Designing a minibinder against a nucleotidyltransferase substrate binding protein

The binder covers a helical face of a nucleotidyltransferase substrate binding protein from a Bacillota bacterium. On this surface, alanines, leucines and a valine lie among charged and polar side chains.

Target sequence: MDRLTERLQSAKRALTNLDEALTIEIPSALERDATIKRFELAFEAAWKAVKEYLWVHEGLDLASPKSVIRSCREIGLLSEEQTVTVLRMTDDRNLAVHTYNDALAEEIYSRIREHAILLNHWLKAIYRYF

Starting binder, 75 residues: QIREILRSFRNEPVQTMGEQIYRLYDAVRETGDGTAVSLLKDQIEQALEVYDDDLDDDEIRFLNELLDDLDDRAQ

The predicted pose of the binder on its target:
């Protein structure tokens, strides 16, 4: 199995796990925090899949999520508006990684359903059957 | 201690992931909740998959030892 296929499968599993966590109607603080971490993992799996796509199909060897996102804009995989939205999602991932308090966690949690949709769209741009 | 081991991980993304795992592990120890154990176990397994290029053999062994400890707690 090639590396891009492995990355796409990992991203699909991560998003499936995130979607499962999002079915919890009234999460406890532990369940909310676990959902945020599943978002972090889904984001990581997604950008690494796109990174591998750019390597295989464009010859680009990129080292960061934002460099991958900007390259997607340059080659037309993302519109300018989509690029802004994906960059904002990256900021939420970075916030989730570095700080924890209940107010910030609630704020980040409130956006995760939108982020899950956006991650799915981003991966469909590189693989239509995602 | 577990925190010191996790801070010895060799690069910044892996160190950050290790600190997140430690916080969850500490919470699992405080609650003893089977749901919390299952969530952390799933997260460690997924981290091993997603960060496979970012982990060396010692780091992989340590995360698998944590999984074994969690399995023992879950029975």
């Amino acid at each position: 199995m090639d590396r891009l296929t492995e990355r796409l499968q990992s991203a699909k599993r991560a998003l499936t796990n995130l979607d499962e966590a999002l079915t919890i109607e009234i999460p406890s603080a532990l369940e909310r925090d676990a959902t945020i971490k599943r978002f972090e993992l889904a984001f990581e799996a997604a950008w690494k899949a796109v990174k591998e796509y750019l390597w295989v199909h464009e010859g680009l060897d990129l080292a960061s999520p934002k460099s991958v996102i900007r390259s997607c804009r340059e080659i037309g995989l993302l519109s300018e508006e989509q690029t802004v939205t994906v960059l904002r999602m990256t900021d939420d991932r970075n916030l989730a990684v570095h700080t924890y308090n209940d107010a910030l966690a609630e704020e980040i949690y409130s956006r995760i359903r939108e982020h899950a949709i956006l991650l799915n769209h981003w991966l469909k741009a590189i693989y239509r059957y995602f | 201690q577990i925190r010191e081991i996790l801070r010895s991980f060799r690069n910044e993304p892996v160190q950050t992931m290790g600190e997140q795992i430690y916080r969850l592990y500490d919470a699992v120890r405080e609650t003893g909740d089977g749901t919390a154990v299952s969530l952390l176990k799933d997260q460690i397994e997924q981290a091993l998959e997603v960060y496979d290029d970012d982990l060396d053999d010692d780091e992989i062994r340590f995360l698998n030892e944590l999984l074994d400890d969690l399995d023992d707690r879950a029975q």

All structures and binding effects described here are computed predictions, and none has been measured. The binder meets the target with its second and third helices and the loop that follows them. Each step makes one or two swaps in the incumbent, the best binder so far, and is judged against it.

Swapping valine 50 to tryptophan is predicted to weaken binding greatly. In the third helix, Val50 rests against the target's Glu44 and Ala45, while backbone hydrogen bonds link it to Arg7 and Lys48. The variant has no reliable pose, plausibly because the large ring cannot fit so close an approach.

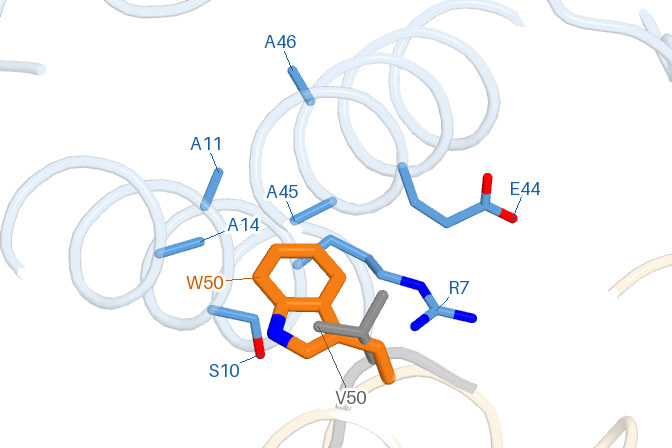
Valine 50 to tryptophan, overlaid on the earlier pose, with the old side chain gray, the new one orange and target residues, including Glu44 and Ala45, blue. These views use one predicted model apiece and draw its polar contacts as dashes; the text counts only contacts that most of the models share.

The next step pairs glutamine 46 to tryptophan with aspartate 52 to glutamate, and predicted binding is far weaker. Gln46 lies against the target's Ala14 and Leu41 and hydrogen bonds to Asn17, while Asp52, in the loop, forms salt bridges with target Arg3 and Arg7. The variant cannot be placed with confidence. Crowding at 46 is plausible, but either swap could be responsible.

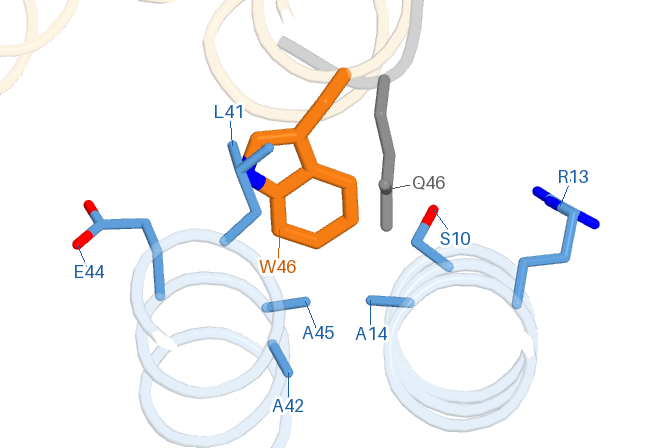
Glutamine 46 to tryptophan, overlaid on the earlier pose near target Ala14 and Leu41.

Changing leucine 39 to phenylalanine is predicted to weaken binding. Leu39, early in the third helix, sits on the target's Ala34. The new pose is uncertain, but since both side chains are hydrophobic, size or shape is the likelier problem.

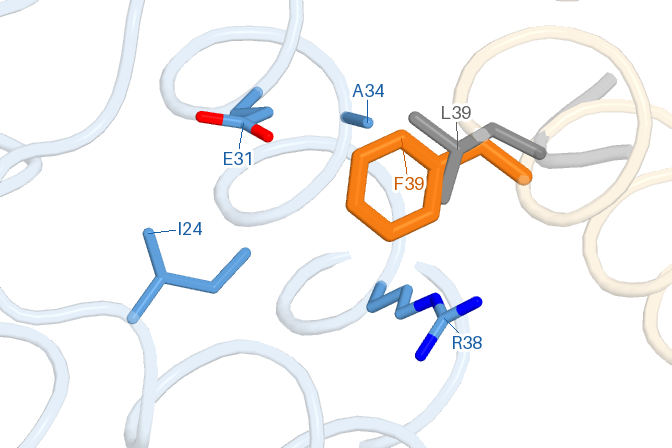
Leucine 39 to phenylalanine, beside target Glu31, Ala34 and Arg38.

Aspartate 42 to lysine also weakens predicted binding. Asp42 forms a salt bridge with the target's Arg38. Lysine would bring two positive charges together, though without a dependable pose that repulsion remains an inference.

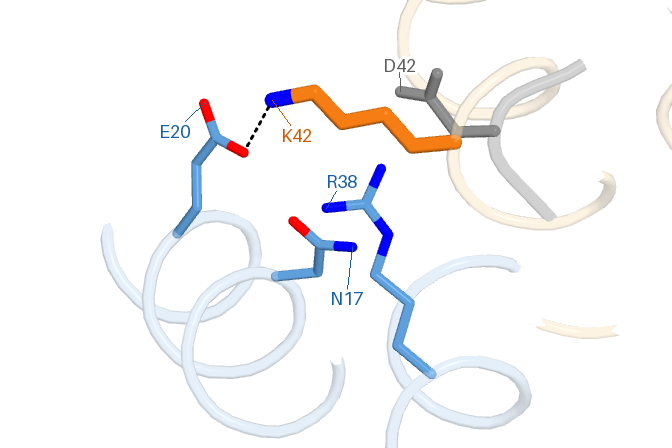
Aspartate 42 to lysine, with target Asn17, Glu20 and Arg38.

Together, glutamine 20 to asparagine and aspartate 52 to glutamate are predicted to weaken binding sharply. Gln20, in the second helix, leans on the target's Lys37 and hydrogen bonds to Glu40. Both swaps keep their functional groups but alter their reach, which may misalign that bond or the loop's salt bridges. No trustworthy pose emerges, and the two effects cannot be separated.

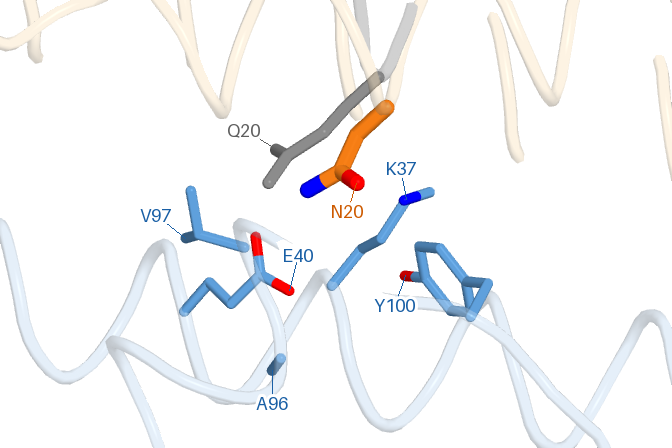
Glutamine 20 to asparagine, overlaid on the earlier pose near target Lys37 and Glu40.

With glutamate 49 to serine, predicted binding becomes much weaker. From the third helix, Glu49 hydrogen bonds to the target's Ser10 and forms a salt bridge with Arg13. Serine lacks both the charge and the length, and the binder's placement becomes uncertain.

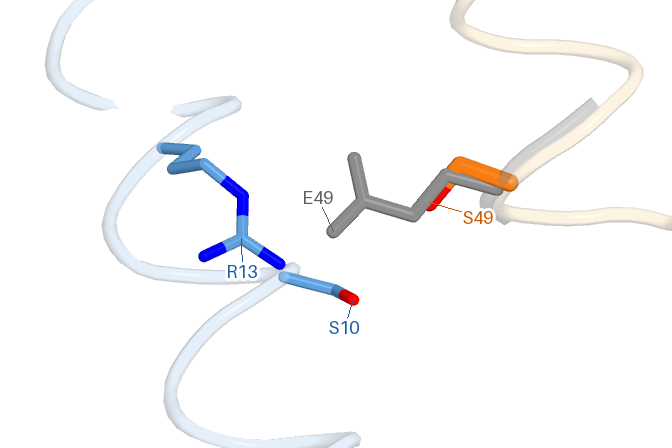
Glutamate 49 to serine, overlaid on the earlier pose near target Ser10 and Arg13.

Glutamate 49 to glutamine is likewise predicted to weaken binding greatly, again without a reliable pose. Glutamine keeps the length and can still hydrogen bond, so the two steps together suggest that the negative charge facing target Arg13 is what matters.

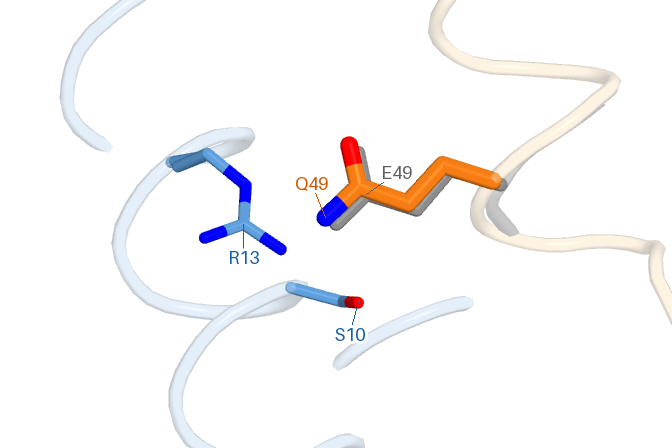
Glutamate 49 to glutamine, overlaid on the earlier pose beside target Ser10 and Arg13.

Swapping proline 13 to tyrosine is predicted to strengthen binding greatly. Pro13, near the start of the second helix, has no consistent target contact, and Tyr13 only grazes the target's Glu40 and Val97. Elsewhere, binder Glu12 now meets target Val97, and binder Val50 meets target Leu41. These modest contacts hardly explain so large a gain; perhaps removing proline lets the helix seat better. This variant becomes the incumbent.

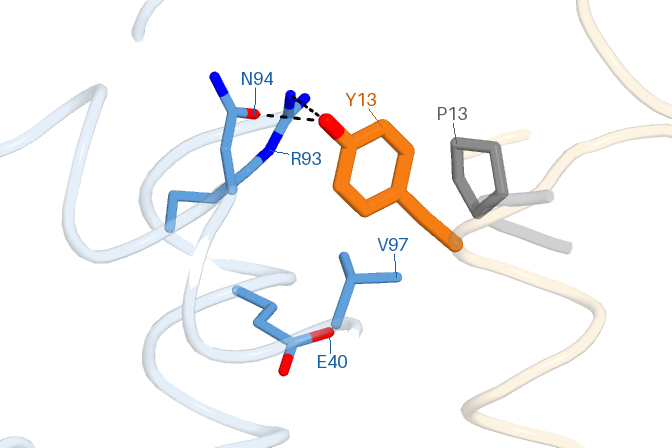
Proline 13 to tyrosine, with the old binder overlaid on the new pose, near target Glu40, Arg93 and Val97.

Combining leucine 24 to glutamine with leucine 39 to arginine weakens predicted binding severely. In the incumbent, Leu24 covers the target's Leu30, and Leu39 brushes target Arg38. The variant finds no convincing pose. It may suffer from losing a hydrophobic contact, from putting positive charge near that arginine, or from both.

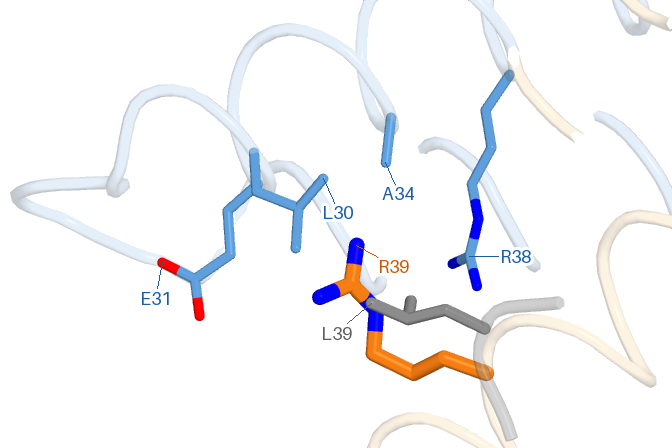
Leucine 39 to arginine, overlaid on the earlier pose near target Leu30, Ala34 and Arg38.

Aspartate 42 to asparagine, made with glutamine 46 to methionine, is predicted to strengthen binding. Asn42 trades the salt bridge for hydrogen bonds to the target's Asn17 and Arg38. Met46 gives up glutamine's hydrogen bond to Asn17 and lies along target Arg13, Ala14 and Leu41. Binder Leu39 regains target Ala34, while binder Glu12 leaves Val97. The pair seems to divide the work, one residue satisfying polar groups and the other covering nonpolar surface, though neither can be credited alone. Both are carried forward.

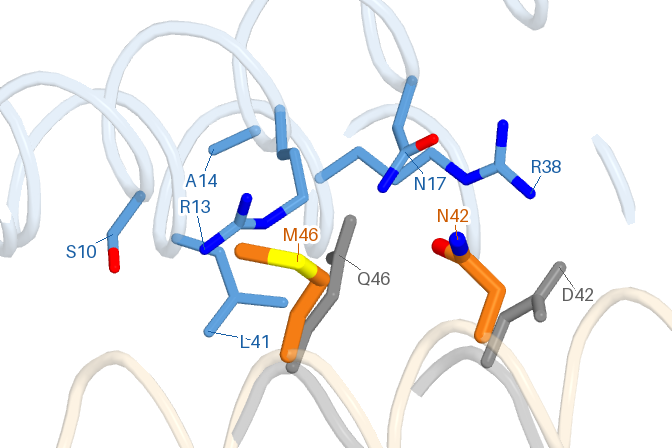
Glutamine 46 to methionine and aspartate 42 to asparagine, among target Ala14, Asn17, Arg38 and Leu41.

Arginine 23 to leucine with leucine 39 to isoleucine leaves predicted binding about the same. Arg23, in the second helix, forms a salt bridge with the target's Asp33, whereas Leu23 finds no lasting partner. Position 39 shifts from target Ala34 to Leu30. The bridge appears dispensable, unless isoleucine compensates for it. The incumbent stays.

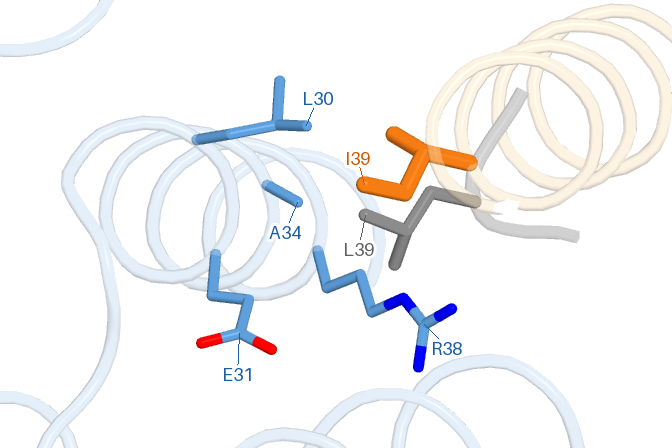
Leucine 39 to isoleucine, beside target Leu30 and Ala34.

Changing aspartate 52 to glutamine is predicted to weaken binding. The salt bridges to target Arg3 and Arg7 give way to a faint contact with Arg7, suggesting that a neutral amide serves this basic patch poorly. Farther away, binder Tyr13 moves from target Arg93 and Val97 to Lys37 and Glu40, and binder Met17 loses target Leu41.

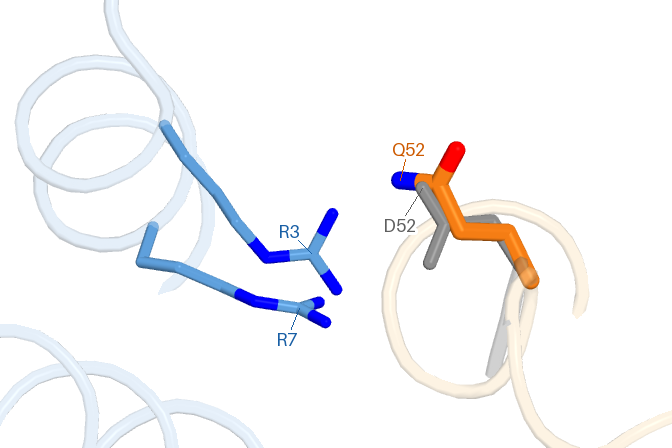
Aspartate 52 to glutamine, with target Arg3 and Arg7.

Predicted binding also weakens with arginine 23 to glutamate. Glu23 loses the bridge to target Asp33 and only skims Leu30, while the binder's Tyr13 and Thr16 leave target Val97 for other contacts. Since leucine is tolerated here in a paired swap, repulsion from Asp33 is a likelier cause than the missing bridge alone.

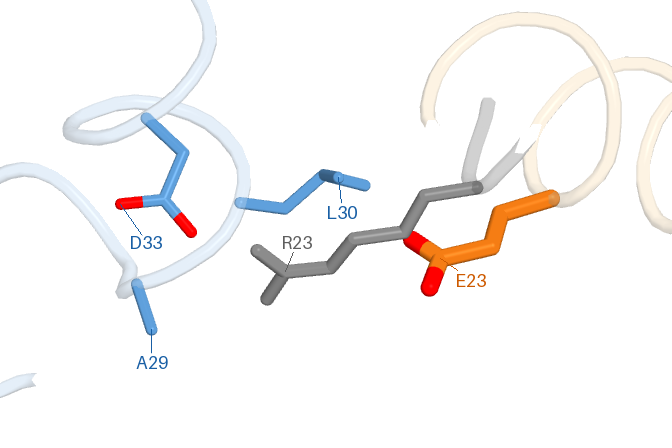
Arginine 23 to glutamate, near target Leu30 and Asp33.

Tyrosine 51 to valine is predicted to weaken binding greatly. At the end of the third helix, Tyr51 rests on the target's Leu41 and Glu44, which the shorter valine scarcely reaches. The binder's Tyr13, Met46 and Val50 lose contacts too, so the ring may support the wider interface.

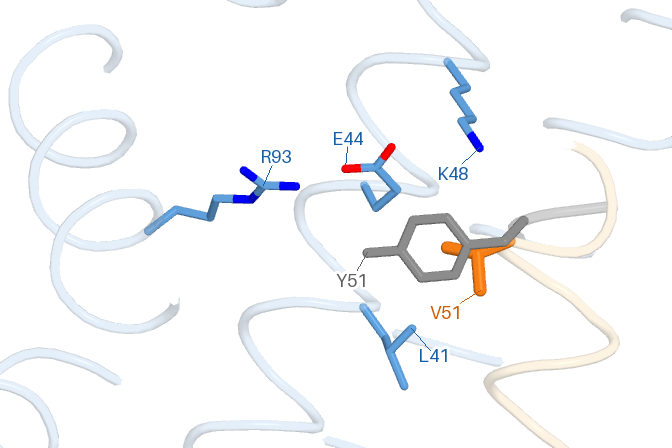
Tyrosine 51 to valine, with target Leu41, Glu44 and Lys48.

The step joining asparagine 42 to serine and tyrosine 51 to phenylalanine gives weaker predicted binding. Ser42 keeps the hydrogen bond to target Arg38 but loses Asn17, while Phe51 preserves the ring's contacts with target Leu41 and Glu44. That points toward serine, although a role for the tyrosine hydroxyl cannot be excluded.

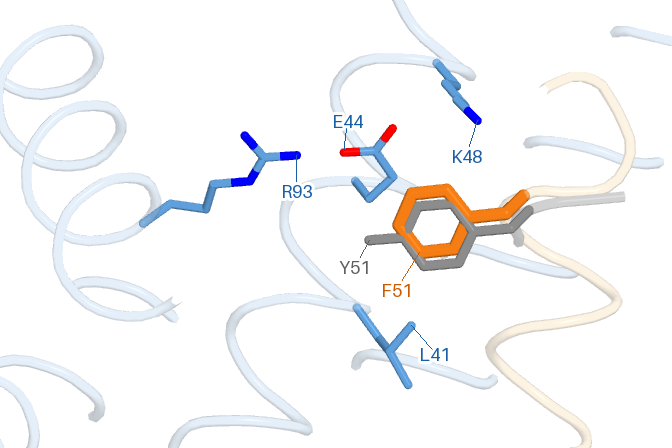
Tyrosine 51 to phenylalanine, against target Leu41 and Glu44.

Threonine 16 to isoleucine and methionine 17 to tryptophan, both in the second helix, are together predicted to weaken binding. Ile16 retains the target's Val97 and adds His98, and Trp17 touches target Leu41 as methionine does. Binder Gln20 gains hydrogen bonds, but binder Val50 loses its contact with Leu41. The added bulk may disturb packing across the two helices.

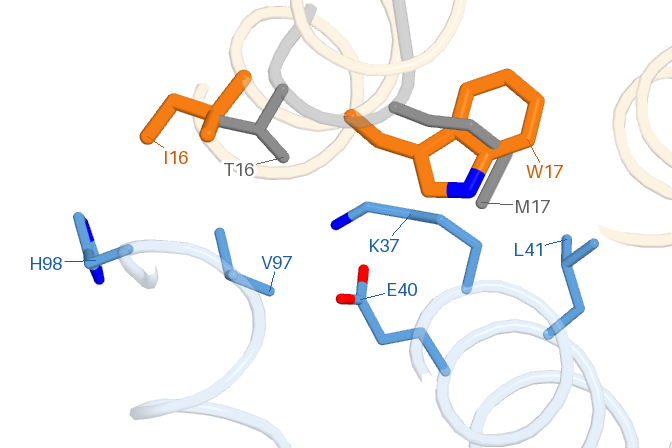
Methionine 17 to tryptophan and threonine 16 to isoleucine, near target Leu41, Val97 and His98.

Pairing threonine 16 to serine with glutamate 49 to aspartate is predicted to strengthen binding. Ser16 stays against target Val97 and adds hydrogen bonds to its backbone and to Lys37. Asp49 keeps the hydrogen bond to target Ser10 and the bridge to Arg13, consistent with charge mattering more than length. Binder Met46 gains target Asn17, while binder Val50 loses its backbone bond with Arg7. The swaps' separate shares are unknown, and both enter the incumbent.

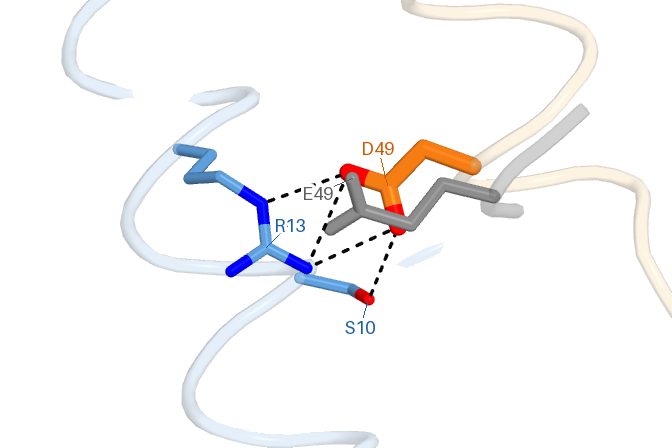
Glutamate 49 to aspartate, with target Ser10 and Arg13.

Glutamine 43 to leucine strengthens predicted binding and is kept. Gln43, in the third helix, rests on the target's Lys37, whereas Leu43 touches Lys37 and Leu41 only lightly. Its own contacts do not explain the gain, which may be indirect, since binder Met17 now reaches target Glu40.

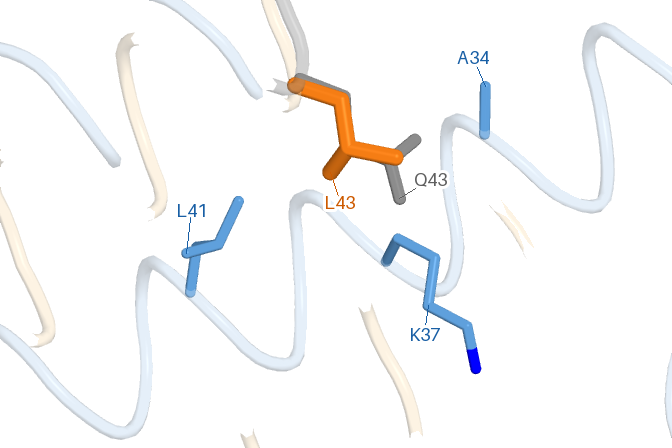
Glutamine 43 to leucine, near target Ala34, Lys37 and Leu41.

The best design overall carries Tyr13, Ser16, Asn42, Leu43, Met46 and Asp49. Its interface is confidently modelled, and it is predicted to bind far more strongly than the starting binder.

Final sequence: QIREILRSFRNEYVQSMGEQIYRLYDAVRETGDGTAVSLLKNLIEMALDVYDDDLDDDEIRFLNELLDDLDDRAQ

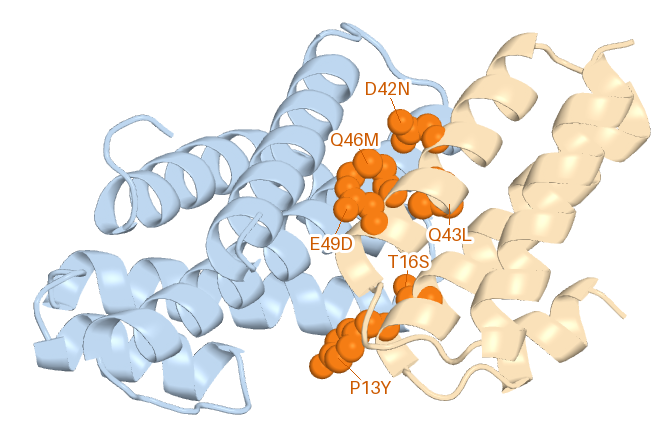
The final complex, with the target pale blue, the binder pale orange and side chains that differ from the start as orange spheres.

The predictions favor a binder that surrounds the target's Leu41 with flexible methionines at 17 and 46, a compact valine at 50 and an aromatic ring at 51, with leucine nearby at 43. Near target Val97, they favor tyrosine over proline at 13 and, on evidence from paired swaps, a small hydrogen bonding residue at 16. Aliphatic side chains at 24 and 39 cover the target's Leu30 and Ala34.

Around this core, they favor an acid at 49 facing target Arg13, aspartate at 52 facing target Arg3 and Arg7, and probably an amide at 42 linking target Asn17 and Arg38. They argue against neutralizing 49 or 52, placing lysine at 42 or glutamate at 23, shrinking 51, and putting large rings at 39 or 50. Tryptophan at 17 or 46 is also suspect, though each is tested only alongside another swap.